Researcher: The target is an ABM domain-containing protein from Gammaproteobacteria.

Target sequence: MFFIEVFERVHRDRESEYLQLSRDNDIIVRQNEPGMLIHIQTRVAEDDVSVTYRWQETYTDVDAFRLHRQTPNVQAHMEQLADGILVEPISIVVYCDWPEERQRKWLERTENLSFATLASGYLR

Starting minibinder: GIDKSFSEVTLEELPEYFSEPENAYLLLAYRTLRARGKSPEAALERVKRDEARYQAAAAGNYTEEDLRNLFRYR

The two are predicted to dock like this:
Amino acid sequence: MFFIEVFERVHRDRESEYLQLSRDNDIIVRQNEPGMLIHIQTRVAEDDVSVTYRWQETYTDVDAFRLHRQTPNVQAHMEQLADGILVEPISIVVYCDWPEERQRKWLERTENLSFATLASGYLR
Amino acid sequence: GIDKSFSEVTLEELPEYFSEPENAYLLLAYRTLRARGKSPEAALERVKRDEARYQAAAAGNYTEEDLRNLFRYR
């Protein structure tokens, strides 16, 4: 299994629109992506001008995650969010038991990514 | 429904093509781009390009740009 968290900080006056866009996309993800096992969104922080939402996403494997990022609806959705809804770029936390070298290779390719390396537990 | 590759679908055929549940992800992509202000022609061309990229990835043909874009949205 491949598990990530995605943090999306949105303008407070765009929160209702953001939630509707999130629901619309989640319906399609559920219909189109059998490799997405958990796709849940929670409200985790706020200040005077913004609200932060966390997605917790579990995939059958890394390839299912790669396909999710390539779907036309997700590509269009992320562009819509970036066009005046997001306060800042998203943050992604990858939960893994990977060797440090594999983690470094991913970090060299991407920004906005961090790893939470398991101290205990497992991802089957 | 329309029995042709999405790459060949015309603007006039879109309502029928999008009526099929298996194409709902393409409809959502198209509608989202239109809401951002793209013309019907530009939105359709973009969704066709993204669908072709998605199908190539599903067949195992990832590009270096795809690997770099796993975590980007701009």
């Amino acid at each position: 299994m491949f598990f990530i968290e995605v943090f999306e900080r949105v303008h407070r006056d765009r929160e209702s629109e953001y939630l509707q866009l999130s629901r619309d996309n989640d319906i399609i993800v559920r219909q189109n992506e059998p490799g997405m096992l958990i796709h849940i969104q929670t409200r985790v922080a706020e200040d005077d001008v913004s609200v932060t939402y966390r997605w917790q996403e579990t995939y059958t494997d890394v390839d299912a995650f790669r396909l999710h990022r390539q779907t036309p609806n997700v590509q269009a959705h992320m562009e819509q969010l970036a066009d005046g809804i997001l306060v800042e770029p998203i943050s992604i936390v990858v939960y893994c038991d990977w060797p440090e070298e594999r983690q470094r290779k991913w970090l060299e390719r991407t920004e906005n990514l961090s790893f939470a390396t398991l101290a205990s537990g497992y991802l089957r | 429904g329309i029995d042709k590759s999405f790459s060949e679908v015309t603007l006039e055929e879109l309502p029928e093509y999008f009526s099929e549940p298996e194409n709902a992800y393409l409809l959502l992509a198209y509608r989202t781009l239109r809401a951002r202000g793209k013309s019907p022609e530009a939105a359709l061309e973009r969704v066709k390009r993204d669908e072709a990229r998605y199908q190539a990835a599903a067949a195992g043909n990832y590009t270096e740009e795809d690997l770099r874009n796993l975590f980007r949205y701009r």

Modeller: All structures and binding effects here are model predictions, and experiments might show something different.

Researcher: Binder Leu67, in helix 4, rests against the target's Arg109. Is the L67D variant predicted to bind more tightly or more loosely than the start?

Modeller: More tightly, so it becomes the baseline. Asp67 forms salt bridges with the target's Arg66 and Arg109, although binder Glu64 loses its own to Arg109. A negative charge probably suits these arginines better than leucine does.

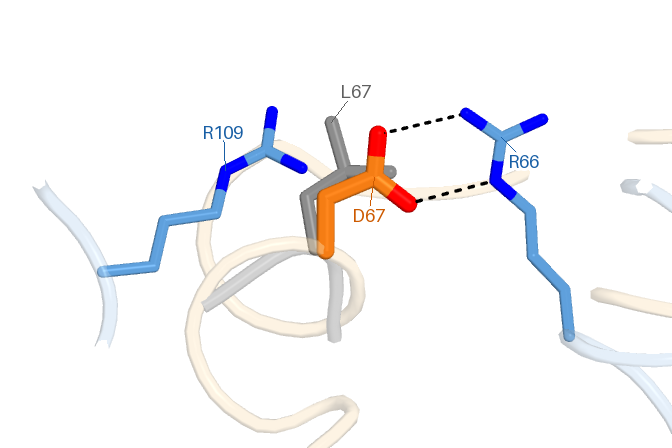
L67D beside target Arg66 and Arg109, with the old side chain gray, the new one orange and target residues blue. Only one of the repeated predictions is pictured each time, with dashes for its possible hydrogen bonds; only those that persist from model to model count as bonds in the text.

Researcher: Binder Arg36 pairs with target Glu79 and Asp83, and Arg46 with Glu79. Binder Asp66 touches target Gln70, while Phe71 lies against target Phe65, Ile92, Trp106 and Leu113. True or false: R36K, R46Q, D66N and F71L together would boost affinity.

Modeller: False; predicted affinity falls sharply, and no reliable binding arrangement emerges. Removing a salt-bridging charge and shrinking an aromatic side chain could both hurt, but their effects cannot be separated.

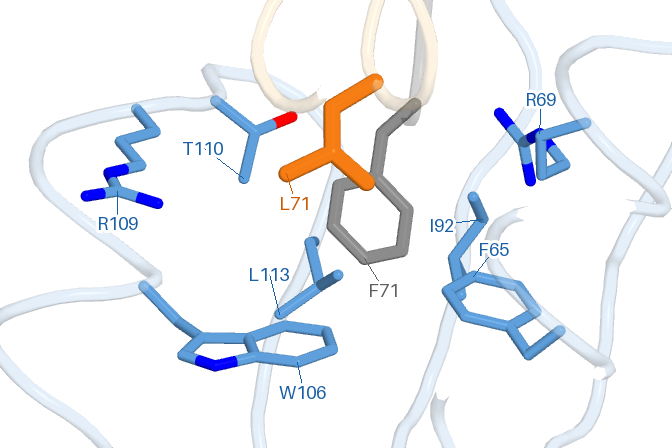
F71L among target Phe65, Ile92, Trp106 and Leu113.

Researcher: Ala29, in the binder's helix 2, sits against target Pro72. With A29E, should we expect an improvement?

Modeller: No, expect a steep decline. Glu29 touches the target's Pro72 and Ala76, but binder Tyr25, Leu28 and Leu33 each give up some packing. A longer, charged side chain probably fits poorly against this close, nonpolar surface and disturbs how the helix sits.

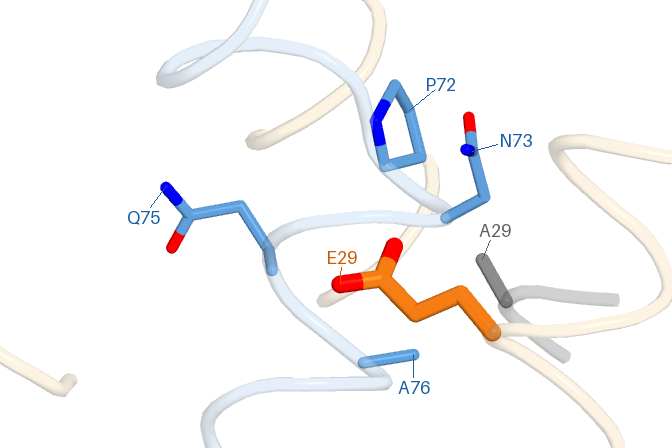
A29E near target Pro72 and Ala76.

Researcher: Binder Leu26 contacts target Pro72, which Val47 only grazes. Binder Arg36 lies along target Glu79, Gln80 and Asp83, and Arg68 against Arg109. Does combining L26H, R36K, V47L and R68K compromise recognition?

Modeller: Yes, severely, by prediction. Leu47 reaches the target's Pro72, but His26 has no lasting contact. Lys36 keeps only the salt bridge to target Asp83, and Lys68 merely brushes the target. The combined loss of packing may explain it, with no single substitution clearly responsible.

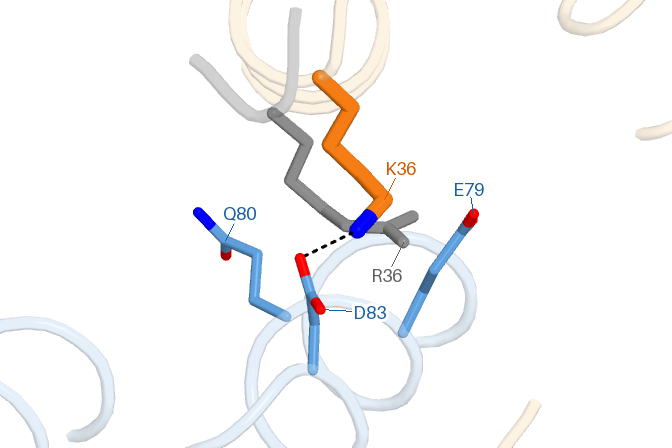
R36K beside target Glu79, Gln80 and Asp83.

Researcher: Arg53, in the binder's helix 3, leans on target Gln70. Is R53K likely to make the binder stickier?

Modeller: No, likely less sticky. Lys53 hardly reaches Gln70, and binder Asp67 stops packing against target Arg109. The charge is unchanged, so arginine's reach and broad, flat tip may be what matter.

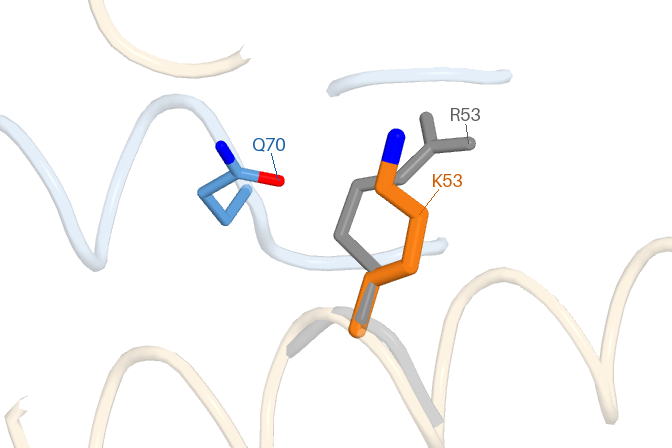
R53K next to target Gln70.

Researcher: Consider L26I, R53L, Y54T and Y73M. Binder Leu26 touches target Pro72, Arg53 touches Gln70, and Tyr54 spans target Leu67, Gln70, Thr71 and Pro72. Binder Tyr73 lies by target Met78 and hydrogen-bonds to the backbone of Ile90. Would binding be weaker or stronger?

Modeller: Much weaker, most likely, with no dependable placement on the target. Losing both tyrosine rings plausibly removes broad packing surfaces, though the other substitutions may contribute.

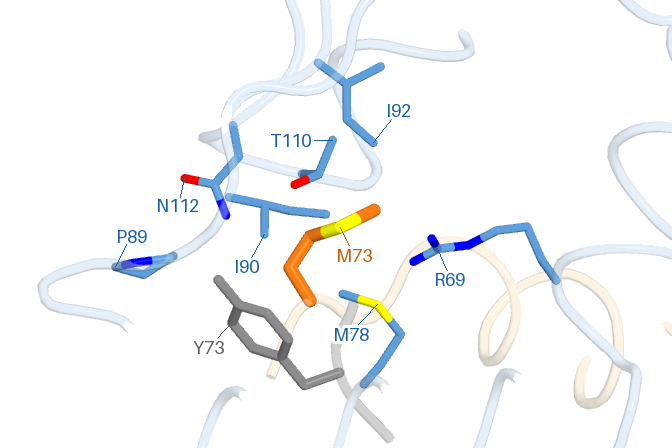
Y73M, with the variant laid onto the earlier design's pose, near target Met78, Pro89 and Ile90.

Researcher: Now A29P, L70V, F71G and R72N. Binder Ala29 meets target Pro72. In the binder's tail, Leu70 contacts target Phe65, Arg66 and Arg69, Phe71 occupies the hydrophobic patch around target Trp106, and Arg72 hydrogen-bonds with target Arg69 and Arg109. Tighter or looser?

Modeller: Far looser in the prediction, and the binder shifts. Pro29 touches target Pro72, Asn73 and Ala76. Val70 and Gly71 make backbone hydrogen bonds to target Arg69, and Asn72 bonds to target Asn112, but none replaces the ring's packing. That loss is a plausible cause, as is proline straining helix 2.

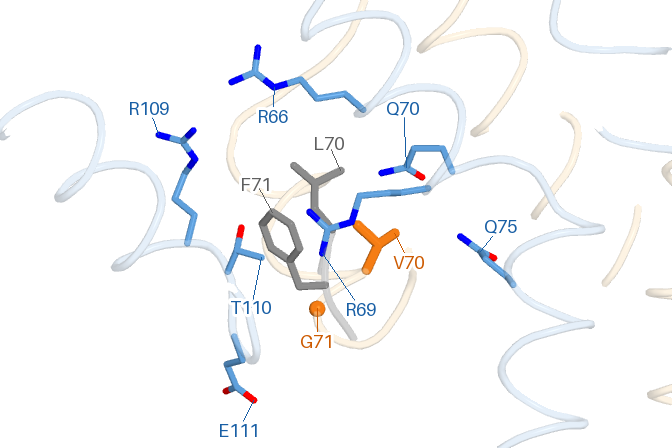
F71G and L70V near target Arg66, Arg69 and Gln70.

Researcher: Asp50, in the binder's helix 3, also borders target Pro72. True or false: D50S would raise affinity.

Modeller: False; predicted affinity stays about level, and the baseline stands. Ser50 still touches Pro72, suggesting that the charge is dispensable. Binder Asp67 loses its salt bridge to target Arg109 without evident cost.

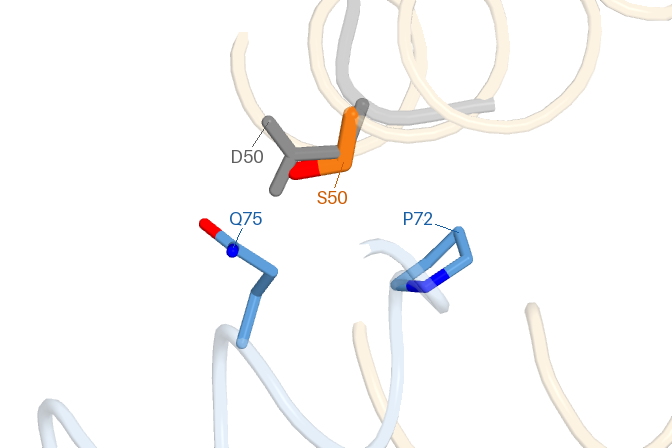
D50S beside target Pro72 and Gln75.

Researcher: In helix 2, binder Leu33 touches target Ala76, and Arg36 has its salt bridges to target Glu79 and Asp83. Should we expect L33F with R36L to improve the binder?

Modeller: Yes, improvement is expected, and both enter the baseline. Phe33 stays on Ala76, while Leu36 lies against target Glu79, Gln80 and Asp83 without salt bridges. Nonpolar packing along this target helix may make up for the lost charge pairing, though neither substitution can take the credit alone.

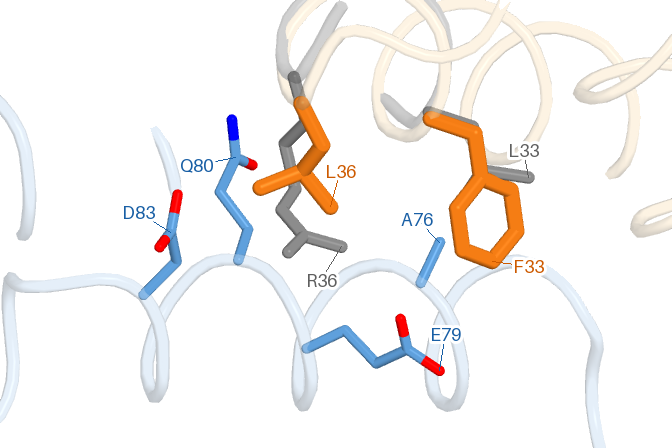
R36L and L33F along target Ala76, Glu79, Gln80 and Asp83.

Researcher: Binder Leu28, also in helix 2, contacts target Asn25, Ile28 and Asn73. Does L28Q compromise recognition?

Modeller: No, predicted recognition is essentially unaffected, and the baseline keeps leucine. Gln28 loses Asn25 but retains the target's Ile28 and Asn73. This partly polar surface seems to accept either side chain.

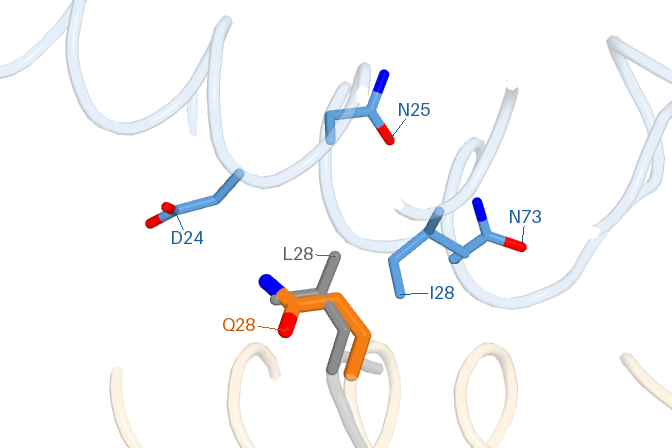
L28Q among target Asp24, Asn25, Ile28 and Asn73.

Researcher: Take L28Q together with F33Y, Y62F and R72S. Binder Leu28 has the same contacts, and Phe33 touches target Ala76. The binder's loop residue Tyr62 rests on target Arg66 and hydrogen-bonds to the Asp63 backbone, while Arg72 now only skims target Arg69 and Met78. Is this likely to be stickier?

Modeller: Yes, likely stickier, and all four are carried forward. Gln28 hydrogen-bonds to the backbone of target Asp24, and Tyr33 stays on Ala76. Phe62 loses the hydrogen bond but adds target Leu67, and Ser72 bonds through its backbone to target Arg69. Binder Phe71 gains target Phe2 and Trp98, and Tyr73 gains Val6, while Asp67 loses its bridge to target Arg109. A better-seated tail may explain the gain; L28Q alone did not produce it.

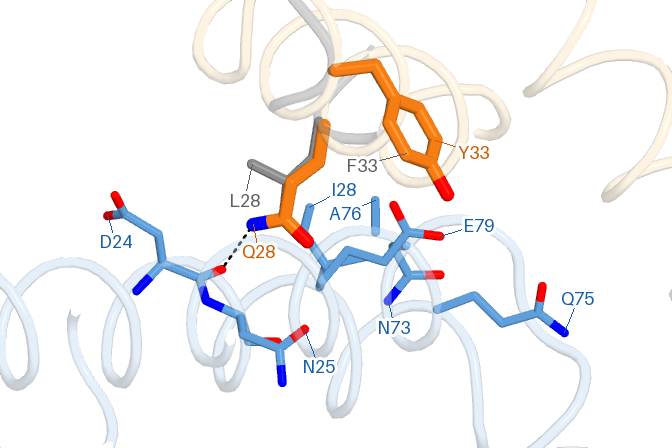
L28Q and F33Y near target Asp24, Ile28, Asn73 and Ala76.

Researcher: Binder Asp3, in a loop, has no persistent target contact, and Asp67 pairs with target Arg66. Would D3N with D67E bind more weakly or more strongly?

Modeller: Probably neither, so the baseline is unchanged. Asn3 remains off the interface, and Glu67 keeps the salt bridge while packing against Arg66. Either acidic side chain appears to serve.

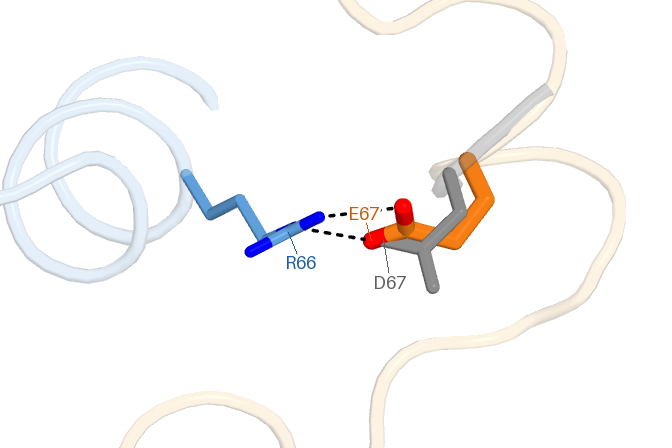
D67E beside target Arg66.

Researcher: Ala24, in the binder's helix 2, lightly brushes target Ile28 and Gln31. Is the A24M variant tighter or looser?

Modeller: Neither; predicted affinity roughly matches the baseline, which stays. Met24 only grazes Ile28, so the extra bulk seems to find little to grip at this edge.

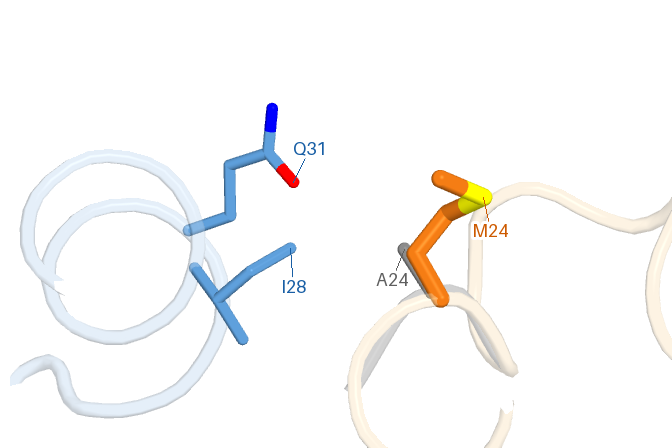
A24M near target Ile28 and Gln31.

Researcher: Binder Phe62 lies on target Arg66 and Leu67, and Phe71 nestles among target Phe2, Phe65, Ile92, Val94, Trp98, Trp106 and Leu113. True or false: F62E with F71Q would boost affinity.

Modeller: False; predicted affinity drops greatly, and the binder moves. Glu62 holds no stable contact, and Gln71 leaves the hydrophobic pocket for target Arg109. Polar side chains probably cannot replace the rings' packing, although the loss cannot be divided between the two.

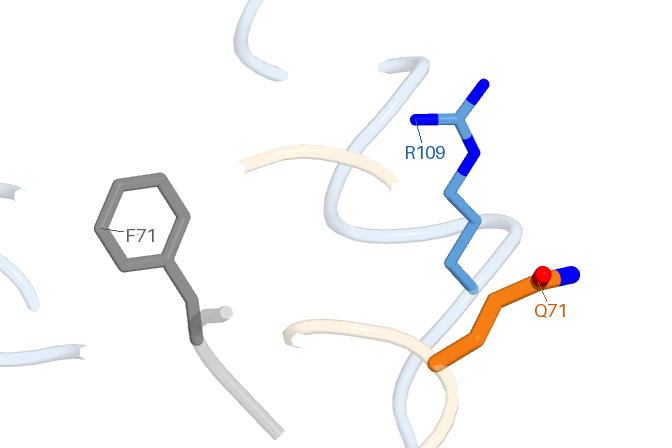
F71Q near target Arg109, with the old binder laid onto the new pose.

Researcher: Back to binder Asp67 and its salt bridge with target Arg66. Should we expect D67N to help?

Modeller: No, expect a decline. Asn67 offers Arg66 only a hydrogen bond, and binder Phe71 and Tyr73 lose their contacts with target Phe2, Trp98 and Val6. Asparagine is nearly the same shape as aspartate, and glutamate was tolerated, so the negative charge probably matters.

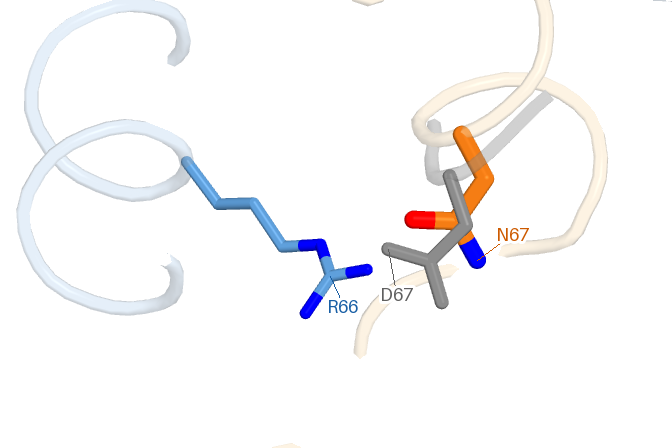
D67N beside target Arg66.

Researcher: Binder Ala29 rests on target Pro72, and Asp66, in helix 4, on target Gln70. Does A29M with D66V compromise recognition?

Modeller: Yes, badly; the prediction finds no convincing complex. Methionine may crowd Pro72, in keeping with the other replacements of Ala29, but valine's poor fit in helices or the lost charge could also contribute.

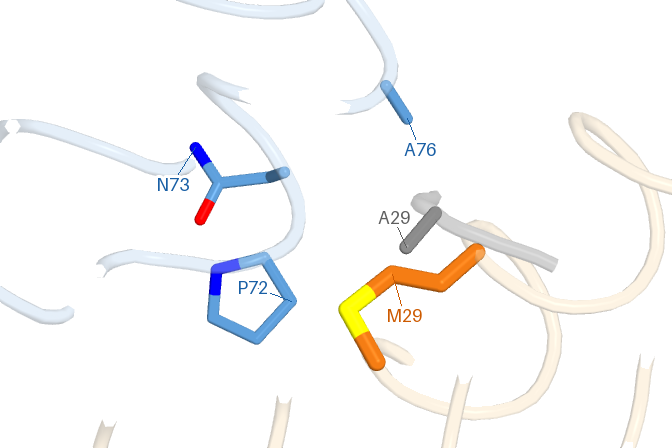
A29M near target Pro72, Asn73 and Ala76.

Researcher: Which design is best overall?

Modeller: The baseline carrying L28Q, L33Y, R36L, Y62F, L67D and R72S. It is predicted to bind far better than the start, with a confidently modelled interface.

Final sequence: GIDKSFSEVTLEELPEYFSEPENAYLLQAYRTYRALGKSPEAALERVKRDEARYQAAAAGNFTEEDDRNLFSYR

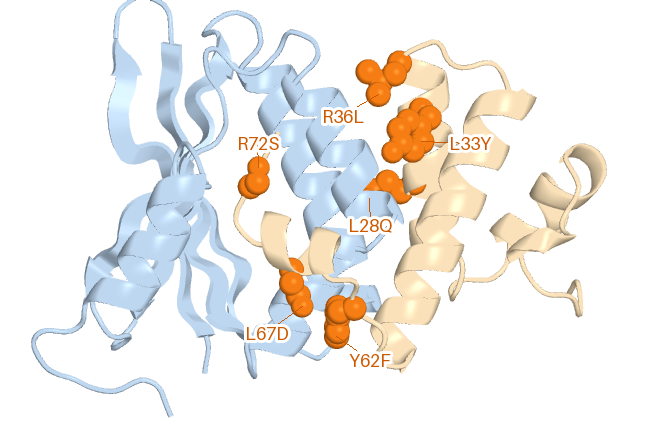
The final complex, with the target pale blue, the binder pale orange and side chains that differ from the start as orange spheres.

Researcher: What does this target want from a binder?

Modeller: The predictions favor a large hydrophobic ring at binder position 71, in the pocket around target Phe65, Ile92 and Trp106. Binder Leu70 and Tyr73 pack alongside, and the tail's backbone hydrogen-bonds to target Arg69. Around target Gln70 and Pro72, they favor a small Ala29, with Tyr25, Leu26 and Tyr54 packing nearby and arginine over lysine at 53. Binder position 67 is best acidic, facing target Arg66.

An aromatic residue at binder position 33 with leucine at 36 suits the target helix from Ala76 to Asp83, and phenylalanine at 62 fits against target Arg66 and Leu67, though this evidence comes from combined substitutions. Binder positions 24, 28 and 50 tolerate the replacements tried.

The predictions argue against enlarging binder Ala29 or neutralizing Asp67. They also discourage stripping the rings from binder positions 54, 62, 71 and 73, although those were only ever removed alongside other changes.